# Building a nanobody against an apolar strand with charged edges: a Vibrio chalcone isomerase domain protein

The difficulty with this site is its mixture. The target, a chalcone isomerase domain-containing protein from Vibrio, offers a greasy strip (L40, M42, L43, F44, F45, I47) bordered by charge: R78 and D79 on one side, D91 and K95 on a helix, D168 and K171 on a loop. A binder must cover the grease without stranding those charges, and can also pair with the exposed backbone of the strand.

Target sequence: MDMNKLMVIACLVWISSAANATQPSSNEWRGWATVGEAQLSMLFFDIYQSELLSPSGSYSVEQDVTPHPLALSITYQRDISQKQLLDATVDQWQKLGFNGTDTVLWADTLSTIFPDIEEGHNITYVTNGQQGQFFHADQASSSKLIGVIEDEAFNDAFLSIWLSPNTDYPKLRQGLIGNNR

Everything below, shapes and rankings alike, was computed; nothing was measured at the bench, and whether any of these designs really binds is unknown.

The starting binder is a nanobody, numbered sequentially along the chain.

Starting design: EVQLQASGGGFVQPGGSLRLSCAASGYTGGIYITGWFRQAPGKEREFVSAILAIYTGDTYYADSVKGRFTISRDNSKNTVYLQMNSLRAEDTATYYCAPRYGPDGSSDLDDFAYWGQGTQVTVSS

Here is the predicted structure of the unmutated complex.
Amino acid sequence: MDMNKLMVIACLVWISSAANATQPSSNEWRGWATVGEAQLSMLFFDIYQSELLSPSGSYSVEQDVTPHPLALSITYQRDISQKQLLDATVDQWQKLGFNGTDTVLWADTLSTIFPDIEEGHNITYVTNGQQGQFFHADQASSSKLIGVIEDEAFNDAFLSIWLSPNTDYPKLRQGLIGNNR
Amino acid sequence: EVQLQASGGGFVQPGGSLRLSCAASGYTGGIYITGWFRQAPGKEREFVSAILAIYTGDTYYADSVKGRFTISRDNSKNTVYLQMNSLRAEDTATYYCAPRYGPDGSSDLDDFAYWGQGTQVTVSS
């Protein structure tokens, strides 16, 4: 059970939305161009639809697998608890070989950000390569900021779950990066 | 590499019950779905039931077994069960369980791999 360890809550208990009606255009990613789209399904189980966005709609691995700036938008097709989201994320980080101490700290941070997700809800992660922002939408209207990530290593590690050449999701990756043949 | 081993088969009269077990050995963290299949002599292997090992644990059943069979999972024992009630002669087959790794690679049954030995279920009066 080492992956589920409670962590030091030295961080903020409430990185909850500072978002309000006056929030600036932090949702600029909604106007970005689509790089690619992909459906995650497992046999008879539809899990989520995903979309990768960038300002130009282009993606290149020449610099790294998580080039600046990117948005990954996921619309879930079933209810997912916060715990299930965290467990899946940590499992994927471990498979990609990220350091266990880092992944514990990152999971602790996410535990203050992720909600339980209901079918039809959206989670979007936007990053400029140094900082990241999580958005949540429970309706088709505008997304609400639910967390900010100041850790550059987290930004790369999180997107690597989908974008690494070694991802567990190779077909999903091909769709997301626009290489759907 | 994980191995899934099915056990718990036997002889049973029509209307009877059996519970099959699918025990995992090795690393199981990459298994997204565990499926039950069966094969009668001279027939192709057919899908019976599946359970989503990640996320919510949703279940799915072939029409021929809905309402009679129940798939379940005990994560503490890395074991998936198939409870088979109201058994009929046509349920006679060798039953196999198999994992499906990752979400990618297929939309069909061909992505189940690492078939272990099956367990025989015989329903006869």
């Amino acid at each position: 059970m080492d992956m589920n360890k409670l962590m030091v809550i030295a961080c903020l208990v409430w990185i909850s939305s500072a978002a309000n009606a006056t929030q600036p255009s932090s949702n600029e990613w909604r106007g970005w161009a689509t790089v690619g789209e992909a459906q995650l399904s497992m046999l008879f189980f539809d899990i989520y639809q995903s979309e990768l966005l960038s300002p130009s709609g282009s993606y290149s691995v020449e610099q790294d697998v998580t080039p600046h700036p990117l948005a990954l938008s996921i619309t879930y097709q079933r209810d997912i608890s916060q715990k299930q989201l965290l467990d899946a994320t940590v499992d994927q980080w471990q498979k990609l070989g990220f350091n266990g101490t880092d992944t514990v700290l990152w999971a602790d941070t996410l535990s203050t950000i992720f909600p339980d997700i209901e079918e039809g809800h959206n989670i979007t992660y936007v990053t400029n390569g140094q900082q990241g922002q999580f958005f949540h939408a429970d309706q088709a209207s505008s997304s609400k900021l639910i967390g900010v990530i100041e850790d550059e290593a987290f930004n790369d590690a999180f997107l690597s779950i989908w974008l690494s050449p070694n991802t567990d999701y190779p077909k999903l990756r091909q769709g997301l990066i626009g290489n759907n043949r | 590499e994980v191995q899934l081993q099915a056990s718990g088969g036997g002889f049973v009269q029509p209307g009877g019950s059996l519970r099959l077990s699918c025990a995992a050995s090795g690393y199981t963290g990459g298994i997204y779905i565990t499926g039950w299949f069966r094969q009668a002599p001279g027939k192709e292997r057919e899908f019976v039931s599946a359970i989503l090992a990640i996320y919510t644990g949703d279940t799915y059943y072939a029409d021929s077994v809905k309402g009679r069979f129940t798939i379940s999972r005990d994560n503490s024992k890395n074991t998936v069960y198939l409870q088979m009630n109201s058994l009929r002669a046509e349920d006679t087959a060798t039953y196999y369980c198999a994992p499906r790794y990752g979400p990618d690679g297929s939309s069909d049954l061909d992505d189940f791999a690492y078939w272990g030995q099956g367990t025989q279920v015989t329903v006869s009066s």

In its modelled complex, binder residues I33, L52, Y55 and Y60 covered the strip, D58 formed a salt bridge with target R78, and CDR3 reached over the strand towards K171. Each variant below was compared with the running best, called the baseline.

## The tip of CDR1 and the floor of CDR2

The first edit was G30S, in CDR1. G30 made only marginal contact with target K95. The entry for G30S lists its predicted effect on binding as favorable, and it became the baseline. S30 sat lightly against both D91 and K95, while I54 elsewhere lost its contact with M42. A small polar side chain probably suits this charged helix better than bare glycine, though the contacts gained were slight.

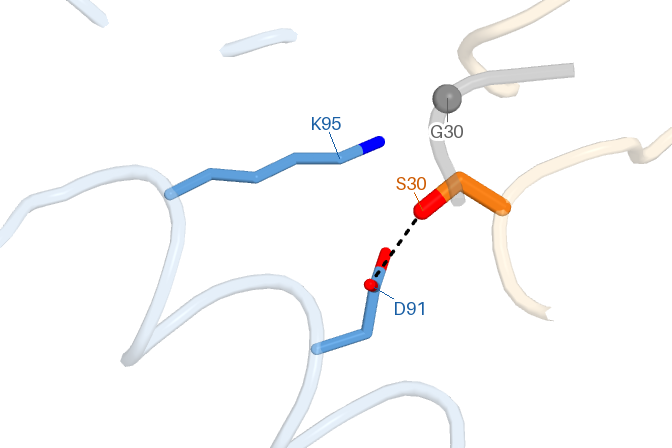
Close-up of G30S with target residues D91 and K95; the old side chain is gray, the new one orange and the target's residues blue. Dashes in these pictures mark polar contacts in a single prediction; a bond that most other predictions lack is treated as absent in the text.

Next came I54L + F112I. I54, in CDR2, grazed target Q84; F112, in CDR3, lay against L43. What the pair produced, where the target is concerned, was much weaker predicted binding, so the baseline stayed. The model could not place either new side chain with confidence, so there are no new contacts to interpret. Isoleucine does lack the aromatic ring of F112, but the two edits were not separated.

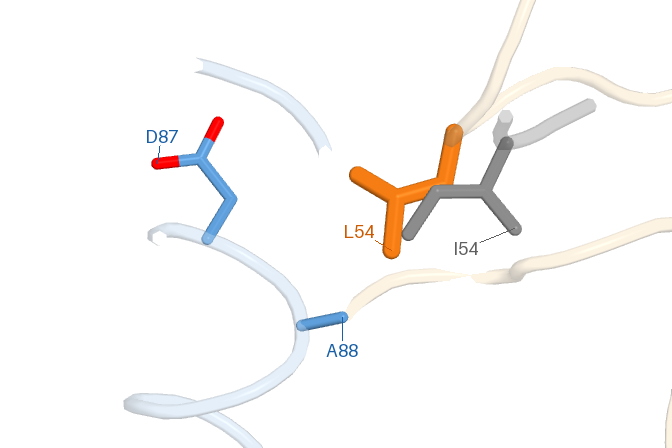
Close-up of I54L, with target residues D87 and A88 drawn.

A50P + L52S changed two CDR2 positions. A50 was in slight contact with L43 and F45, and L52 rested on M42 and F45. There was reason to expect that this pair made binding to the target weaker, and it was not kept. Again the model settled on no reliable placement for the new residues. Serine is smaller and more polar than leucine, a likely poor match for M42 and F45, but the proline may have contributed as much.

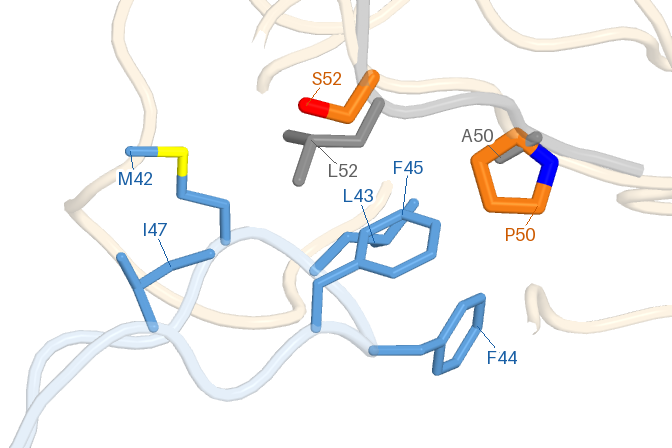
Close-up of L52S and A50P, laid onto the earlier design's pose, with target residues M42, L43, F44, F45 and I47.

## The CDR3 arm

G102N was tried alone. G102 lightly touched target K95 and D168. In the G102N variant, predicted recognition of the target was about equal to that of the baseline, which was left unchanged. N102 held no lasting contact with the target, so the edit seems to have exchanged one marginal arrangement for another.

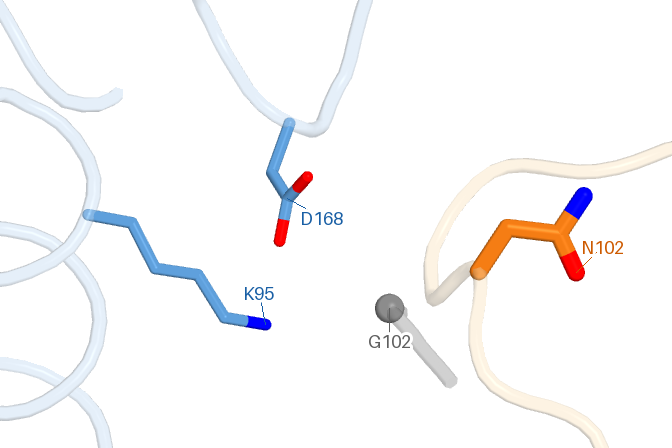
Close-up of G102N, with target residues K95 and D168.

R100Y replaced a charged CDR3 residue that lay along target L43. The entry for R100Y lists its computed effect on binding as favorable, and it was carried forward. Y100 still covered L43. Nearby, G105 and S106 gained backbone-to-backbone hydrogen bonds with S41 and L43, while P103 lost its contacts with M42 and Y169. An uncharged aromatic ring is probably more at home than arginine on this apolar surface.

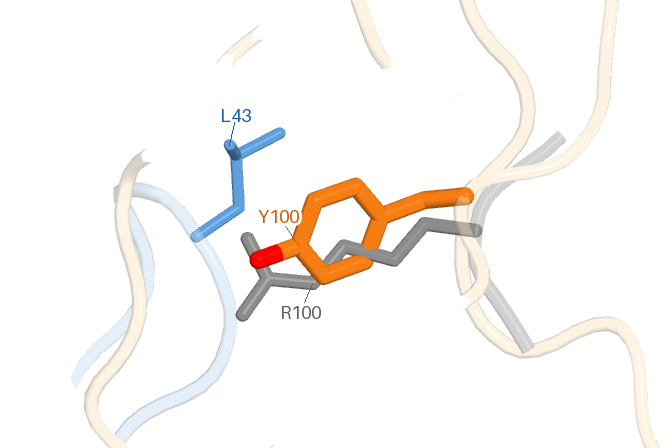
Close-up of R100Y, with target residue L43.

D104R reversed a charge further along the loop. D104 contacted target Y169 and K171, and its side chain hydrogen-bonded to the backbone of K171 and L172. What D104R produced, where the target is concerned, was weaker predicted binding, and the baseline stood. R104 found a salt bridge with D168, but the pose shifted: Y32 lost its hydrogen bonds to D91 and Q92, and T56 came away from R78. Y100 and P103 gained contacts with M42, and P103 with Y169. The likely cost was giving up a negative charge beside K171, along with the backbone hydrogen bonds.

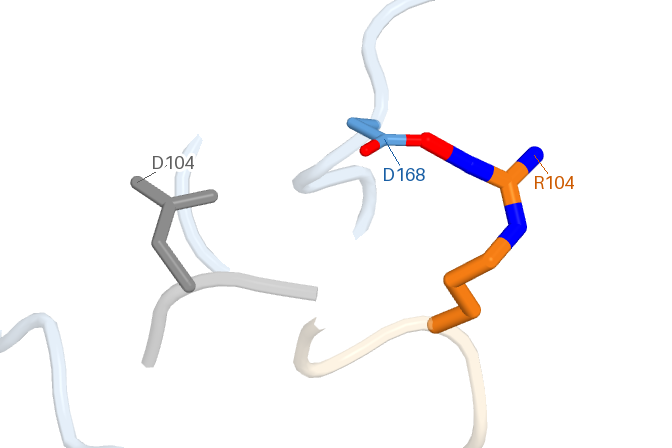
Close-up of D104R, with the old binder laid onto the new pose and target residue D168 drawn.

D104T tested the same aspartate with a small, neutral replacement. There was reason to expect that this made binding to the target weaker, and it was set aside. T104 kept no stable contact with the target. The backbone pairing of G105 and S106 with the strand disappeared, as did T56's contact with R78, although Y100 gained M42 and a side-chain hydrogen bond to the backbone of L43, and the backbone of I54 gained one to Q84. Like arginine, threonine lacks the negative charge, which is probably what this spot near K171 rewards.

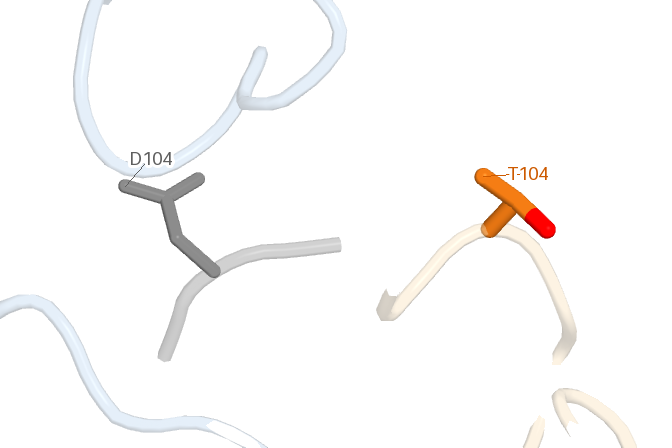
Close-up of D104T, with the old binder laid onto the new pose and no target residue close enough to be drawn.

G102N + S106G brought back the asparagine with a second edit. On the current baseline G102 had no settled contact, while the backbone of S106 paired with that of L43. In this variant, predicted recognition of the target was improved over the baseline, which it replaced. N102 lightly touched M42 and D168, and the backbone of G106 paired with both S41 and L43, though G105 lost its own bond to S41. Y32 gained a hydrogen bond to K95, and P103 gained contacts with D168 and Y169; T56 lost R78. Glycine's flexibility may have helped the backbone pairing. G102N alone had been neutral on an earlier baseline, which points towards S106G or the combination without proving either.

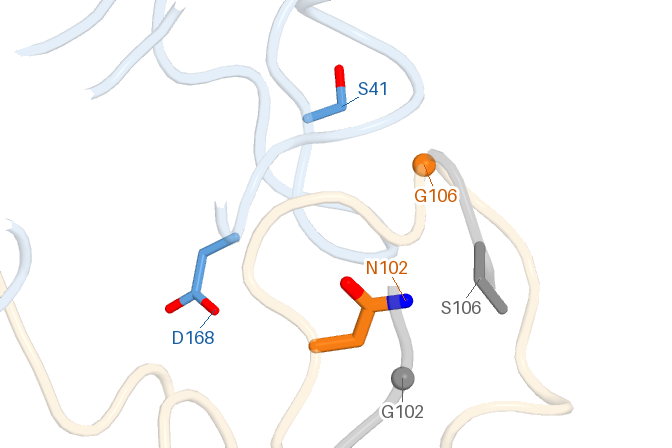
Close-up of S106G and G102N, with target residues S41 and D168.

## CDR2 against the R78 edge, with CDR3 alongside

D58N + F112L touched both loops. D58 lay against target F45 and formed the salt bridge with R78; F112 covered L43. The entry for D58N + F112L lists its predicted effect on binding as strongly unfavorable, and the baseline stayed. Neither new side chain could be placed confidently. Asparagine cannot supply the negative charge that R78 had been meeting, a plausible cause, but the loss of the F112 ring was not tested apart from it.

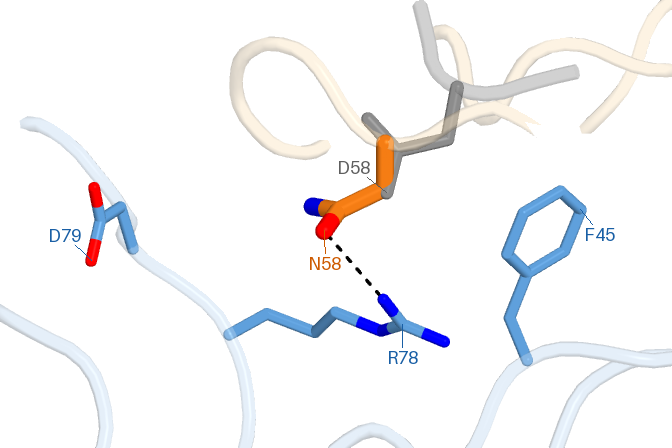
Close-up of D58N, with target residues F45, R78 and D79.

Y55R + G106N came next. Y55 covered target M42, I47 and I80, with a backbone hydrogen bond to Q84; the backbone of G106 paired with S41 and L43. What the pair produced, where the target is concerned, was weaker predicted binding, and it was dropped. R55 only brushed D79 and Q84, and N106 only K171. L52 gained I47, I54 gained R78 and the backbone of A53 bonded to Q84, but Y32 lost K95, P103 lost D168 and D104 lost L40. Arginine is probably a poor substitute for tyrosine over I47 and I80, though how much of the decline belongs to N106 is unknown.

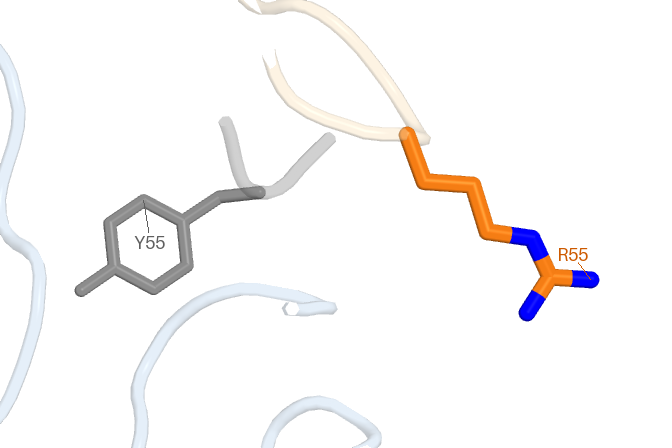
Close-up of Y55R, with the old binder laid onto the new pose and no target residue close enough to be drawn.

## The CDR1 core and the base of CDR3

I33V + S107P paired a trimmed CDR1 side chain with a proline in CDR3. I33 sat on target M42, L43 and F45; S107 barely met L43. There was reason to expect that this pair made binding to the target stronger, and it became the baseline. V33 kept all three contacts, and P107 settled against F44. L52 gained R78 and Y100 gained M42, while G106 lost both backbone hydrogen bonds and L109 lost L43. Proline's apolar ring is a reasonable partner for F44, but the two edits were never separated.

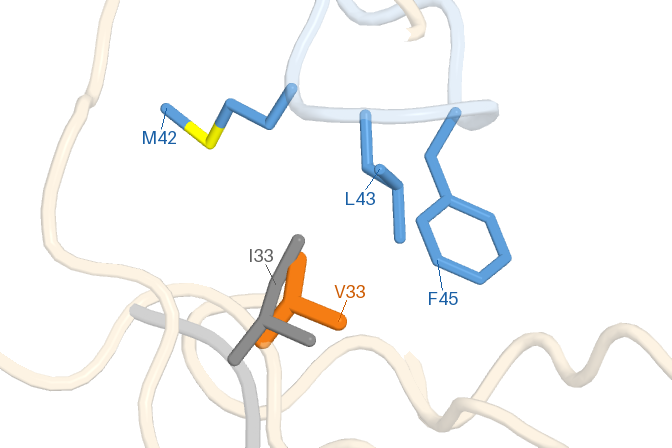
Close-up of I33V, with target residues M42, L43 and F45.

T34I + A113D changed two residues that did not touch the target. In this variant, predicted recognition of the target was poorer than in the baseline, which was retained. Neither new residue reached the target either. Y32 gained a hydrogen bond to D168, while V33 lost M42 and D104 lost P170. Any effect must be indirect, and the contacts do not explain it further.

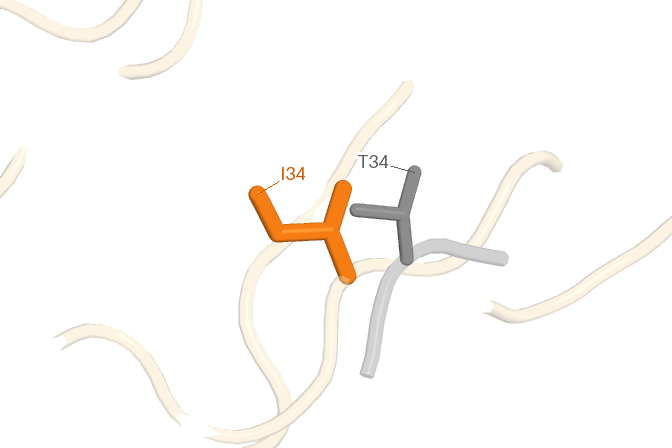
Close-up of T34I, with no target residue close enough to be drawn.

A113D was then tried alone, again at a position without target contact. The entry for A113D lists its computed effect on binding as unfavorable, and it was not adopted. D113 remained out of reach. Y32 gained hydrogen bonds to Q92 and D168, but V33 lost L43, L52 lost R78 and Y55 lost Q84. So this edit was enough on its own to lower the ranking, perhaps by disturbing its surroundings; what T34I does remains open.

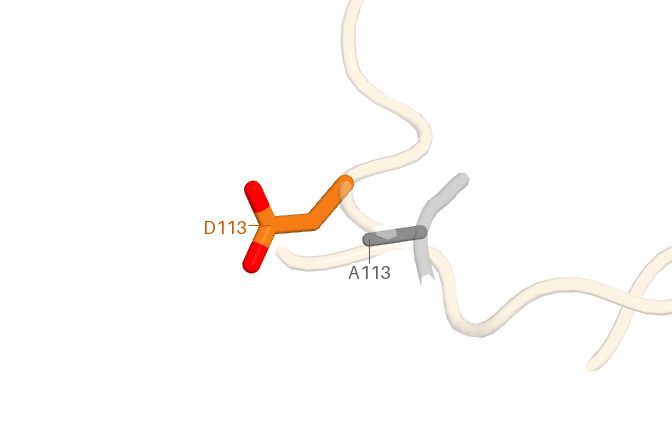
Close-up of A113D, with no target residue close enough to be drawn.

## Back to the CDR2 rim

D58T isolated the position that faces target R78, where D58 held its salt bridge and also covered F45. What D58T produced, where the target is concerned, was much weaker predicted binding, so D58 stayed. T58 still touched F45 and R78 and even hydrogen-bonded to R78, but V33 lost M42 and L43, and Y55 lost Q84. A hydrogen bond without the opposite charge was probably not an adequate replacement.

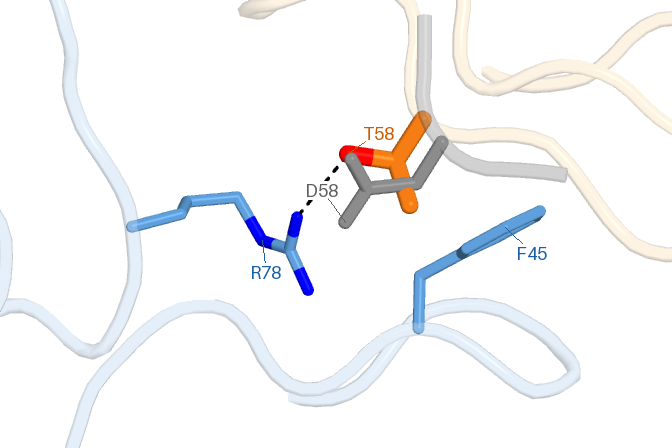
Close-up of D58T, with target residues F45 and R78.

I54V + A113D combined a smaller CDR2 side chain with the CDR3 aspartate. I54 lightly touched target M42 and Q84; A113 touched nothing. There was reason to expect that this pair made binding to the target weaker, and the baseline held. V54 rested on M42, L52 also gained M42, the backbone of G29 bonded to K95 and Y32 bonded to D168. Against that, L52 lost R78, Y55 lost Q84 and D104 lost L40. Since A113D alone had already ranked worse, nothing here can be pinned on I54V.

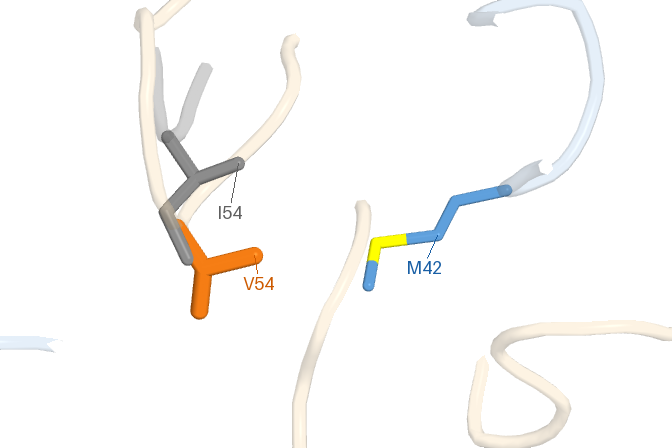
Close-up of I54V, with target residue M42.

## The final complex

The overall best was therefore the I33V + S107P variant, which also carried G30S, R100Y, G102N and S106G. It was predicted to be far better than the start, with moderate confidence in its modelled interface.

Final design: EVQLQASGGGFVQPGGSLRLSCAASGYTGSIYVTGWFRQAPGKEREFVSAILAIYTGDTYYADSVKGRFTISRDNSKNTVYLQMNSLRAEDTATYYCAPYYNPDGGPDLDDFAYWGQGTQVTVSS

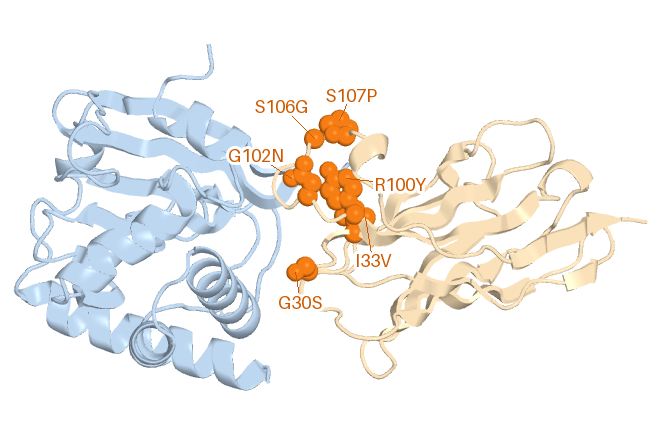
The whole final complex, with the target pale blue, the binder pale orange and the side chains that differ from the start as orange spheres.

## What this target wants from a binder

The predictions favor an apolar centre with a few well-placed charges. Over M42, L43 and F45, position 33 wants a branched aliphatic side chain; valine kept the contacts of isoleucine. Position 100 favors tyrosine over arginine, the clearest single-edit gain on the strip. Leucine at 52, tyrosine at 55 and phenylalanine at 112 look worth keeping, though their replacements were tested only in pairs. Proline at 107 fits against F44, with the same caution.

Two aspartates matter most at the edges. D58 faces R78, and losing its charge was costly even when threonine kept a hydrogen bond. D104 sits by K171 and bonds to the backbone there; neither arginine nor threonine replaced it. On the helix side, a small polar serine at 30 is favored over glycine. Glycine at 106 appeared in a better pair and asparagine in a worse one, which is suggestive only.

The predictions advise against putting a positive charge at 104, neutralizing D58, or placing an aspartate at 113, where a residue can do harm without touching the target at all.